A binder for this site on the sulfur reduction protein DsrE, from Pseudomonadota, has to reconcile different kinds of chemistry. The target's helices present a nonpolar patch of glycine, alanines and leucines, but close beside it lie acidic side chains and a polar loop. Covering the patch releases water favorably, whereas covering its polar neighbors is costly unless they receive new partners.

The target sequence is: MSKALIILHAGPDEENPRADTAVRLAGAMLADNKDVRLFLAGQGVLILKDWDKTRDNVRNLLSELLELGLEVQCCGSSLKAQAIETLPAGVNRSSMKGLSSWISMADEVVCF

The starting design, a helical minibinder of 71 residues, is: MSLEEYERRAIQAIDEKKYAEFRSIQRDLAEKNDIEEVIRVLTRVIEKTDNPKGKRIAQIFLTNYQEKLYQ

Backbone model:
């Protein structure tokens, strides 16, 4: 089974929906029976900010994918920079070392 | 496993909010049956479940297989 890694560096933005595209791609890959991982770096961690208070399509979809087994890690320094202290269930704090490890394991890597 | 059994187990998994189990059932269905049969089962699952989140989750898979049919 192919392992896919999606790296999301872009924050949620209605004018430039790269975060939406990244999460929708993860959904398509999961539905195609791939092992899929999502790494949130830089402004990408903003998708997690105010998680319980935000009700948009991207965050709703990400929540559903987490329940389907999407593995999500996020860069700890990025979380700190954005003052994100709590994470949704299923999202784990990680590091650039963790990202490097996930890249080494991946058959496909796509960046947003 | 019959298409009716896949449908029943998938609905049960969704109703019990066991979405990883639903994905496993969907995977087995897709490995052993034609795309049109998978689409028919997923359509019925969406019609019969009262779980709105479950409908959205099943729709992810239905959309995927509908797109494959046209490739």
């Amino acid at each position: 089974m192919s392992k896919a890694l999606i790296i999301l560096h872009a924050g949620p933005d209605e004018e430039n929906p790269r975060a939406d595209t990244a999460v929708r791609l993860a959904g398509a890959m999961l539905a195609d029976n791939k092992d899929v991982r999502l790494f949130l770096a830089g402004q990408g961690v903003l998708i997690l900010k105010d998680w319980d208070k935000t009700r948009d399509n991207v965050r709703n979809l990400l929540s559903e994918l987490l329940e389907l087994g999407l593995e999500v890690q996020c860069c700890g320094s990025s979380l700190k920079a954005q003052a994100i202290e709590t994470l949704p269930a299923g999202v784990n704090r990680s590091s650039m070392k963790g990202l490097s490890s996930w890249i080494s394991m991946a058959d496909e890597v796509v960046c947003f | 496993m019959s298409l009716e059994e896949y449908e029943r187990r998938a609905i049960q998994a969704i109703d019990e909010k066991k979405y990883a189990e639903f994905r496993s059932i969907q995977r087995d269905l897709a490995e052993k049956n034609d795309i049109e049969e998978v689409i028919r089962v997923l359509t019925r699952v969406i019609e019969k479940t009262d779980n709105p989140k479950g409908k959205r989750i099943a729709q992810i898979f239905l959309t995927n297989y509908q797109e494959k049919l046209y490739q």

All structures and binding effects described here are computed predictions rather than measurements.

The starting binder meets the target with its second and fourth helices. From helix 2, Arg23 hydrogen-bonds to the target's backbone and Arg27 lies against target Asn33. From helix 4, Ile57, Ile60, Phe61 and Asn64 cover the nonpolar patch, while Lys53, Arg56 and Lys68 pair with target Glu67, Glu64 and Asp32, respectively. Every change below is in the binder, and each mutant is made from, and compared with, the best design so far, called the incumbent.

Problem: Is the binder worse than the starting design after Arg44 to Ser and Asn64 to Val?

Solution: No, it is predicted to bind better, and it becomes the incumbent. Asn64 rests on target Ala31, and valine covers Ala28 as well, while binder Arg23 gains packing against target Leu68. Position 44, in helix 3, has no lasting target contact with either residue. A small nonpolar side chain plausibly suits these alanines better than an amide does, although the changes are not tested separately.

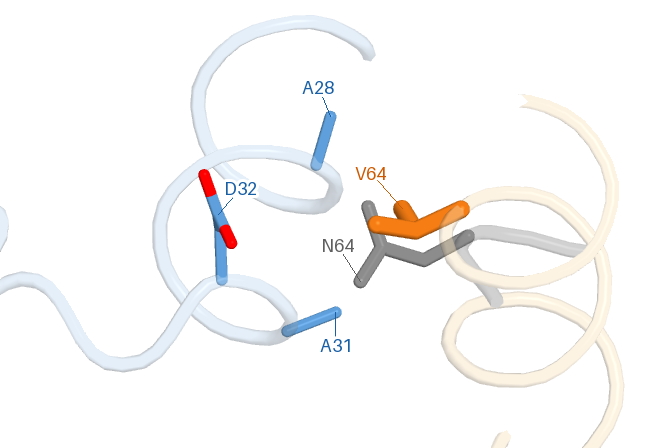
Asn64 to Val, with the old side chain gray, the new one orange, and target Ala28, Ala31 and Asp32 blue. Only one of the repeated predictions is pictured each time, with dashes for its possible hydrogen bonds; a bond that most other predictions lack is treated as absent in the text.

Problem: Is Arg27 to Ser likely to harm binding?

Solution: Yes, it is predicted to be harmful, and the incumbent stays. Arginine lies against target Met1 and Asn33. Serine hydrogen-bonds to Asn33 but gives up that packing, which suggests that the long side chain's reach is worth more than the new bond.

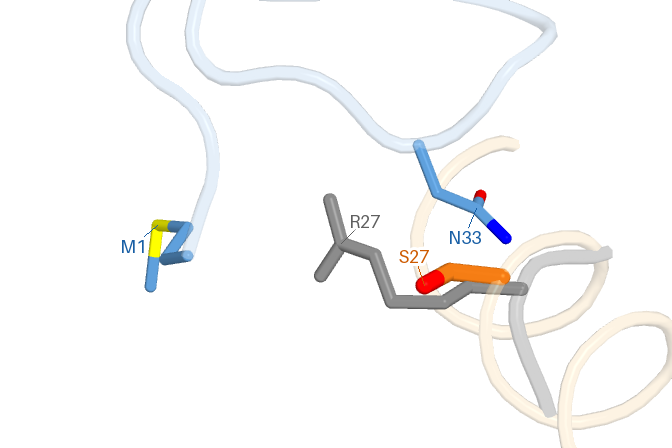
Arg27 to Ser beside target Met1 and Asn33.

Problem: Are Ala20 to Arg, Arg27 to Met and Arg56 to Tyr together neutral for binding?

Solution: No, they are computed to be detrimental and are dropped. In the incumbent, Ala20 grazes target Glu67, Arg27 meets target Met1 and Asn33, and Arg56 forms a salt bridge with target Glu64. Tyrosine cannot supply that charge, but the mutant cannot be placed reliably on the target, so the cause remains open.

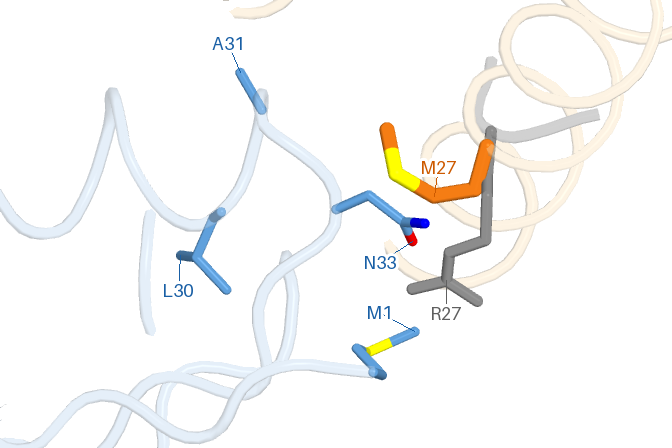
Arg27 to Met near target Met1, Leu30, Ala31 and Asn33.

Problem: Would Arg27 to Trp and Val64 to Leu make the binder bind any differently?

Solution: Yes, far more weakly in the prediction, so the incumbent stands. The changes put a bulky ring where arginine meets target Met1 and Asn33, and a longer branch where valine covers target Ala28 and Ala31. Crowding is conceivable, but there is no dependable model of the complex to confirm it.

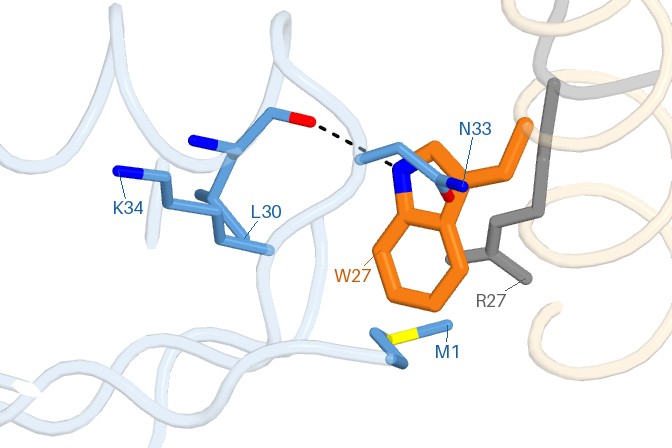
Arg27 to Trp near target Met1, Leu30, Asn33 and Lys34.

Problem: Phe61 to Ala: keep or toss?

Solution: Toss; predicted binding worsens greatly. The phenylalanine ring sits against target Ala31 and Leu68 in the nonpolar patch. The mutant's placement is uncertain, but this lone change suggests that a methyl group cannot fill the space the ring occupies.

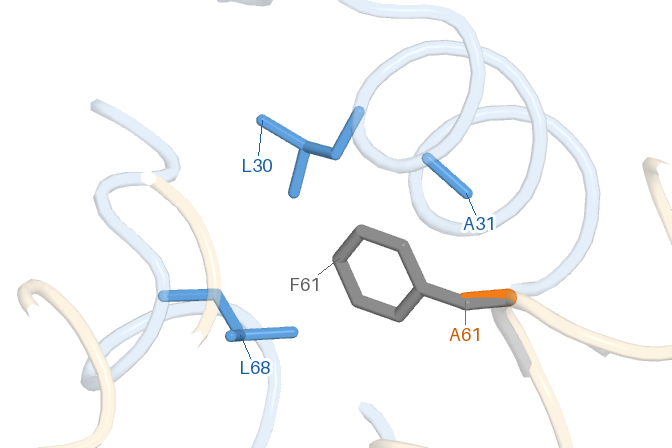
Phe61 to Ala, with the mutant laid onto the incumbent's pose, by target Leu30, Ala31 and Leu68.

Problem: Are Arg27 to Glu and Lys53 to Gln likely to strengthen binding?

Solution: No, they are expected to weaken it severely, and neither is kept. Arg27 normally rests on target Met1 and Asn33, while Lys53 lies along target Glu64 and pairs with Glu67. No trustworthy arrangement emerges for the mutant. Removing positive charges and adding a negative one probably suits this acidic site poorly.

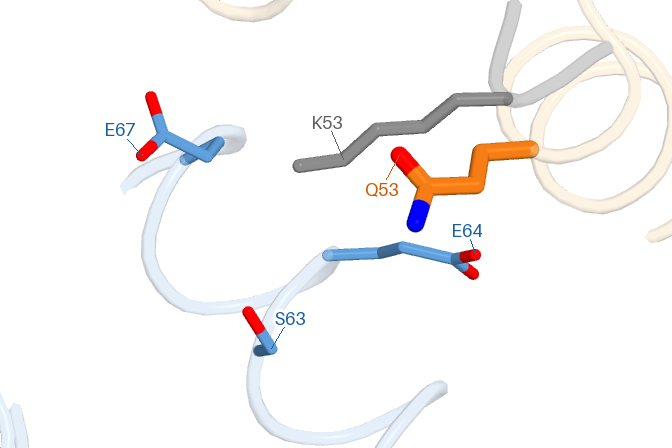
Lys53 to Gln near target Ser63, Glu64 and Glu67.

Problem: Does Ala20 to Lys make a worse binder than the incumbent?

Solution: No, modelled binding improves, and this mutant takes over. From helix 2, alanine only brushes target Glu67, whereas lysine reaches Leu68 and Gly69. Binder Lys53 loses its packing on target Glu64 in this model. No new salt bridge appears, so the gain may come from lysine's long hydrocarbon stem or from general attraction to an acidic surface.

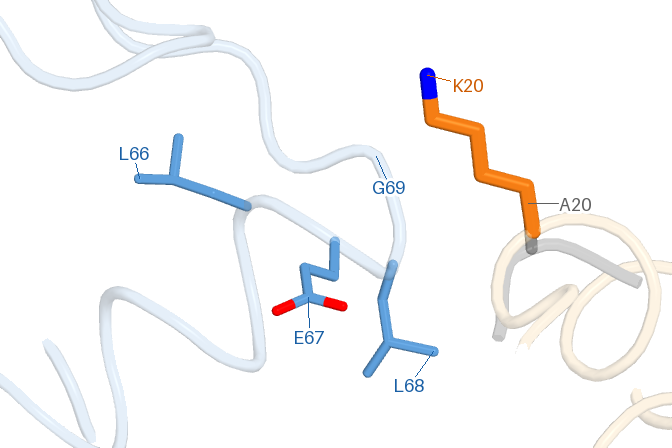
Ala20 to Lys beside target Leu66, Glu67, Leu68 and Gly69.

Problem: Are Ala30 to Ser and Thr63 to Asp likely to be harmful?

Solution: No, they are predicted to be beneficial, and both join the incumbent. In helix 2, Ala30 hardly reaches target Asn33, but serine's hydroxyl hydrogen-bonds to it. Position 63, in helix 4, has no steady target contact before or after. The new bond is a plausible explanation, though this mutant cannot apportion the credit.

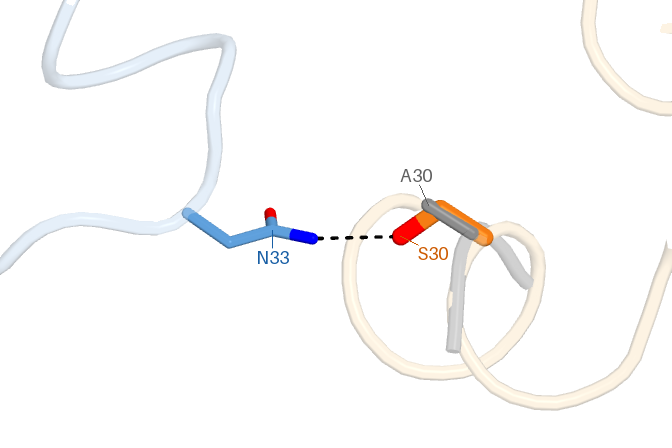
Ala30 to Ser beside target Asn33.

Problem: Is Arg23 to His with Val64 to Tyr neutral as far as binding goes?

Solution: No, the pair is strongly detrimental in the prediction and is discarded. Arg23 touches target Leu30 and Leu68 and hydrogen-bonds to the backbone of Lys34 and Leu68; the shorter histidine holds only Leu68. Tyr64 retains valine's alanine contacts and adds packing and a hydrogen bond with target Asp32. Elsewhere, binder Tyr65 bonds to the backbone of target Ala31, and binder Arg56 loses packing on target Glu64. The new bonds apparently fail to offset a poorer fit, for which either change could be responsible.

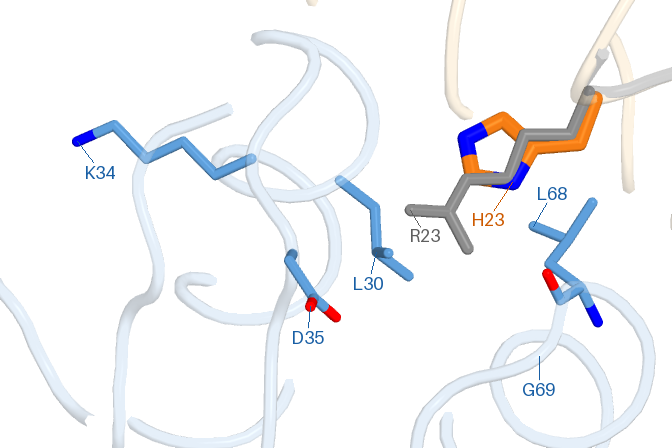
Arg23 to His among target Leu30, Lys34, Asp35, Leu68 and Gly69.

Problem: Would Lys17 to Gly and Arg23 to Glu leave binding any different?

Solution: Yes, it is computed to be much weaker, so the incumbent remains. Position 17 lies in a loop without lasting target contact. Glu23 still touches target Leu68 but loses Leu30 and arginine's backbone hydrogen bonds, as expected of a carboxylate that cannot donate to carbonyl oxygens. That loss may outweigh the new bond from binder Arg27 to the backbone of target Asn33 and the new contact of binder Phe61 with target Leu30.

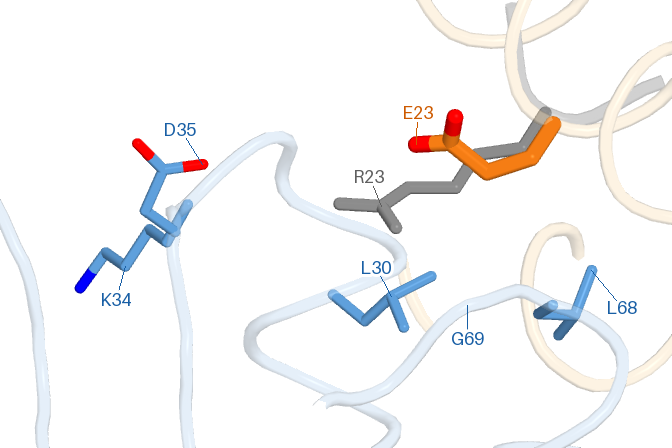
Arg23 to Glu among target Leu30, Lys34, Asp35, Leu68 and Gly69.

Problem: Asp15 to Glu, Ser30 to Ala and Val64 to Tyr: keep or toss?

Solution: Toss; modelled binding worsens. Position 15, in helix 1, stays off the interface, and Ala30 forfeits serine's bond to target Asn33. Tyr64 again bonds to target Asp32, but binder Lys68 loses its salt bridge there, perhaps through competition. Binder Arg23 also loses packing on target Leu68, and fresh hydrogen bonds from Arg23 and Arg27 seem insufficient to compensate.

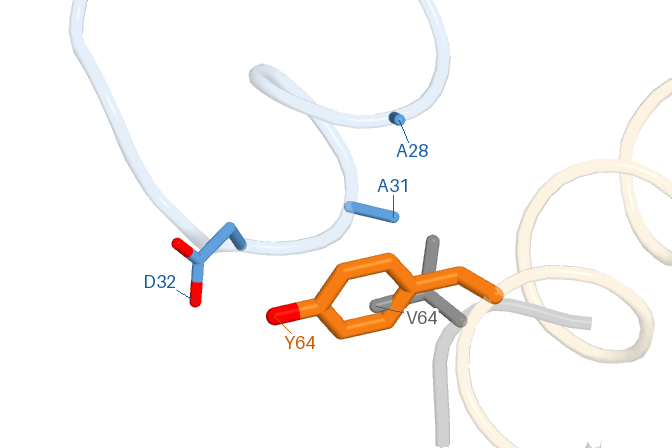
Val64 to Tyr beside target Ala28, Ala31 and Asp32.

Problem: Are Lys53 to His, Arg56 to Tyr and Phe61 to Tyr likely to strengthen binding?

Solution: No, they are predicted to weaken it greatly and are set aside. His53 hydrogen-bonds to target Glu64 and Tyr56 moves onto target Leu61, but the salt bridges to Glu67 and Glu64 vanish. Tyr61 keeps target Ala31 and loses Leu68, which binder Tyr19 now touches. Lost charge pairing and a hydroxyl in the nonpolar patch are both credible causes.

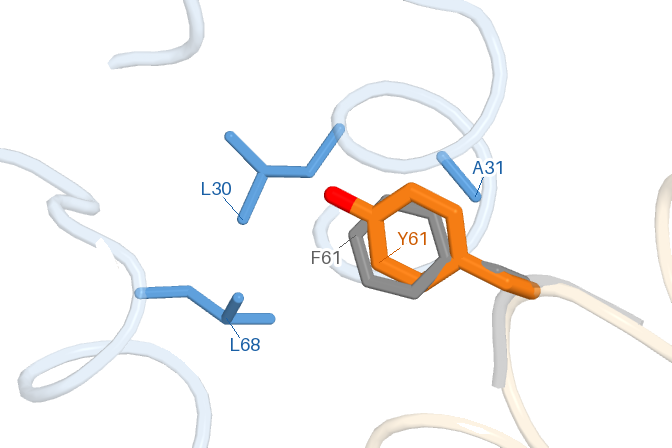
Phe61 to Tyr by target Leu30, Ala31 and Leu68.

Problem: Is the binder worse after Arg23 to His, Asp50 to Ser and Ile57 to Met?

Solution: No, it is expected to bind about the same, and the incumbent is retained. His23 keeps target Leu30 and the bond to Leu68's backbone, but loses the Lys34 bond and the packing on Leu68. Met57 adds target Glu67 to isoleucine's contacts with Glu64 and Leu68, while loop position 50 stays clear. Binder Phe22 and Tyr65 gain contacts, and Arg27 slips off target Asn33. Gains and losses may cancel; histidine at 23 is at least tolerable in this company.

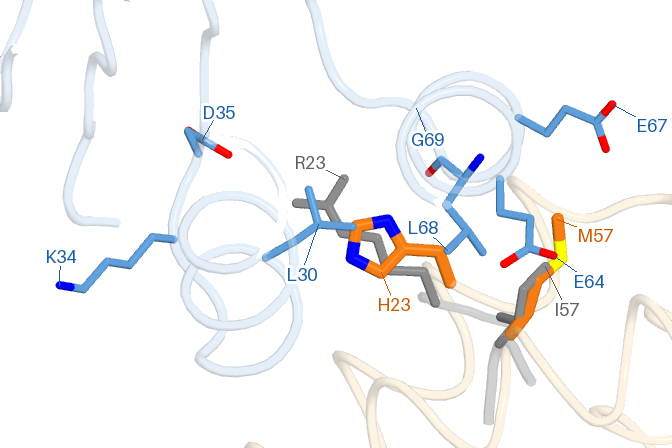
Arg23 to His and Ile57 to Met, with target residues including Leu30, Lys34, Glu64, Glu67 and Leu68.

Problem: Are Arg27 to Leu and Tyr65 to His likely to hurt binding?

Solution: Yes, the predicted harm is large, and both are rejected. Leu27 keeps target Asn33 but loses Met1, while position 65 in helix 4 only skims the target with either ring. Binder Ser30 loses its bond to Asn33, and Arg23 trades a backbone bond at target Leu68 for one at Leu30. The cost may come from this wider disturbance along helix 2.

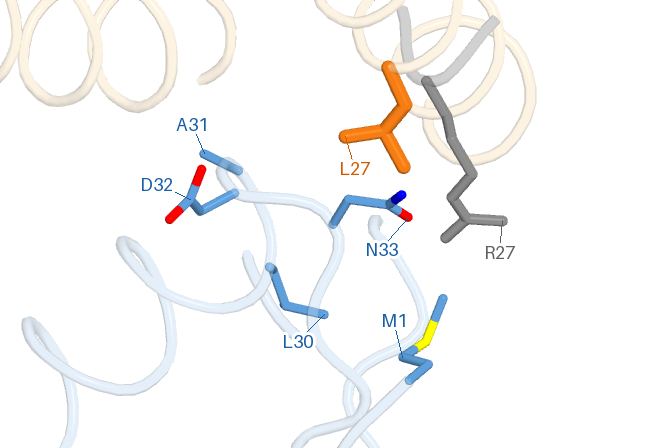
Arg27 to Leu near target Met1, Leu30, Ala31, Asp32 and Asn33.

Problem: Is Ile60 to Val a neutral change?

Solution: No, it is computed to be highly detrimental and is not adopted. Isoleucine spans target Gly27 and Leu61, whereas valine, one carbon smaller, reaches only Gly27. Glycine has no side chain to offer, so the binder may need isoleucine's bulk to fill the space above it.

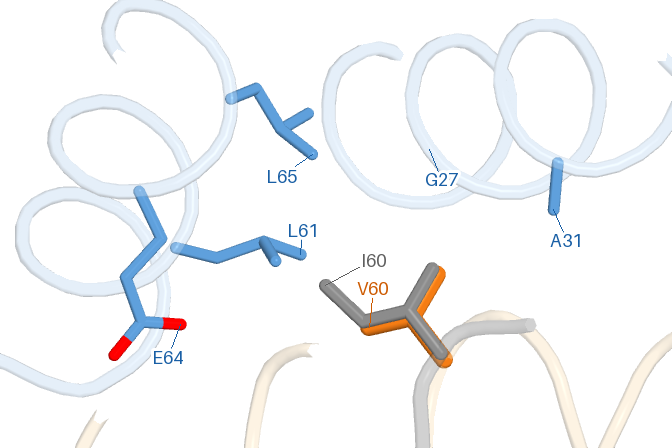
Ile60 to Val among target Gly27, Ala31, Leu61, Glu64 and Leu65.

Problem: Would Asp34 to Ser leave the binder binding any differently from the incumbent?

Solution: No, essentially no differently in the prediction, so the incumbent stays. This binder loop position has no steady target contact with either residue, which fits the outcome. Binder Arg56 loses packing on target Glu64 without evident cost.

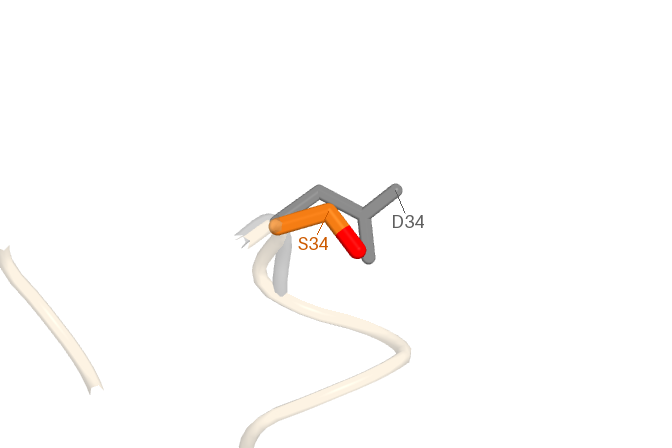
Asp34 to Ser in the binder, with no target residue close enough to be drawn.

Problem: Ile60 to Ser: keep or toss?

Solution: Toss; predicted binding worsens. Serine leaves target Gly27 and Leu61 and merely grazes Ala31, again suggesting a need for nonpolar bulk. Binder Arg23 loses its bond to target Lys34, and Arg56 and Ile57 lose packing on target Glu64, while Arg27 gains a salt bridge with target Asp35 and Val64 touches target Asp32. The contacts do not clearly explain why serine costs less than valine.

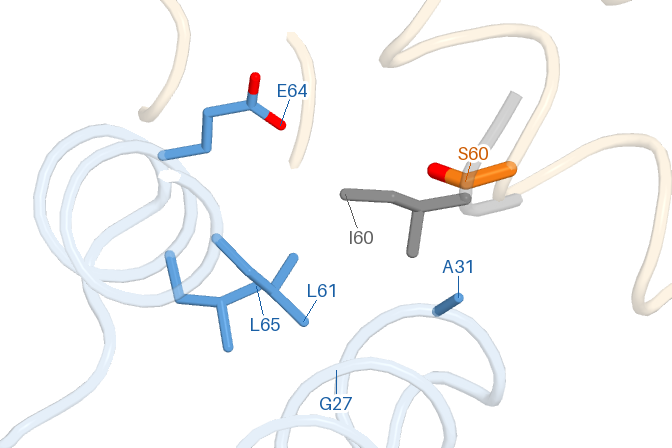
Ile60 to Ser among target Gly27, Ala31, Leu61, Glu64 and Leu65.

Problem: Are Lys20 to Ala and Val64 to Arg likely to strengthen binding?

Solution: No, they are expected to weaken it, and the incumbent holds. Lys20 here lightly touches target Glu67, Leu68 and Gly69, while alanine brushes only Glu67. Arg64 keeps target Ala28 and Ala31 and adds a salt bridge with Asp32. Undoing the earlier lysine gain could explain the decline, so arginine's own effect is unresolved.

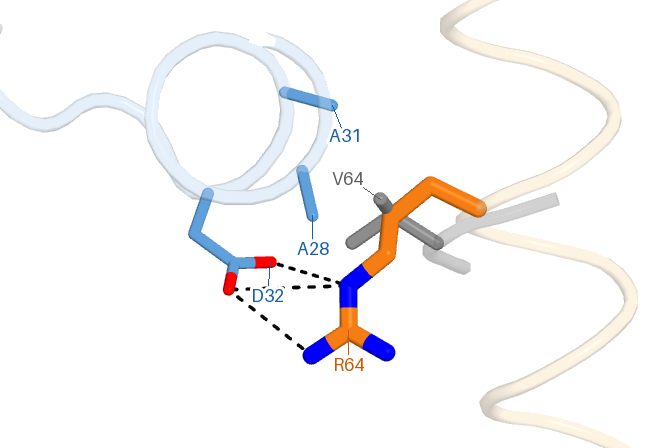
Val64 to Arg beside target Ala28, Ala31 and Asp32.

Problem: Is the binder worse than the incumbent after Ala10 to Gln, Glu16 to Ser and Ile57 to Met?

Solution: No, it is predicted to bind better, and all three changes are kept. Positions 10 and 16, in helix 1, make no lasting target contact. Met57 lies against target Glu64 and Leu68 just as isoleucine does, and binder Ile60 loses target Leu61, so that particular contact seems dispensable. These contacts do not explain the improvement.

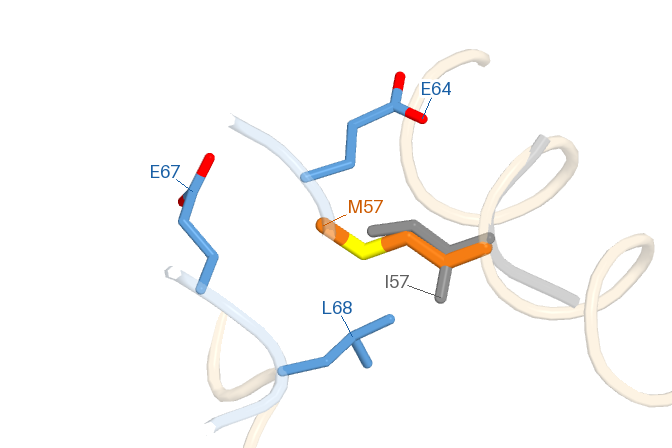
Ile57 to Met beside target Glu64, Glu67 and Leu68.

This last mutant is the best design overall, with a confidently modelled interface and far better predicted binding than the start. It carries Ala10 to Gln, Glu16 to Ser, Ala20 to Lys, Ala30 to Ser, Arg44 to Ser, Ile57 to Met, Thr63 to Asp and Asn64 to Val.

Its sequence is: MSLEEYERRQIQAIDSKKYKEFRSIQRDLSEKNDIEEVIRVLTSVIEKTDNPKGKRMAQIFLDVYQEKLYQ

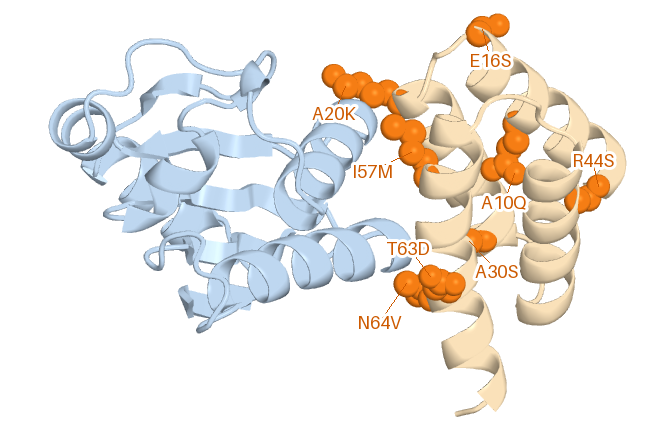
The whole final complex, with the target pale blue, the binder pale orange, and side chains that differ from the start as orange spheres.

The predictions favor a closely fitted nonpolar face on binder helix 4: Phe61 against target Ala31 and Leu68, Ile60 over target Gly27, methionine or isoleucine at 57, and a compact valine at 64 over target Ala28 and Ala31. Around it they favor positive side chains, with binder Lys53, Arg56 and Lys68 meeting target Glu67, Glu64 and Asp32, although Lys68 itself is never varied. On helix 2 they favor long basic residues at 20, 23 and 27, with Arg23 donating hydrogen bonds to the target's backbone, and a small hydroxyl at 30 for target Asn33.

They argue most directly against shrinking Phe61, Ile60 or Arg27. On the less certain evidence of combined changes, they also discourage acids at 23 or 27, larger residues at 64, and giving up the salt bridges at 53 and 56.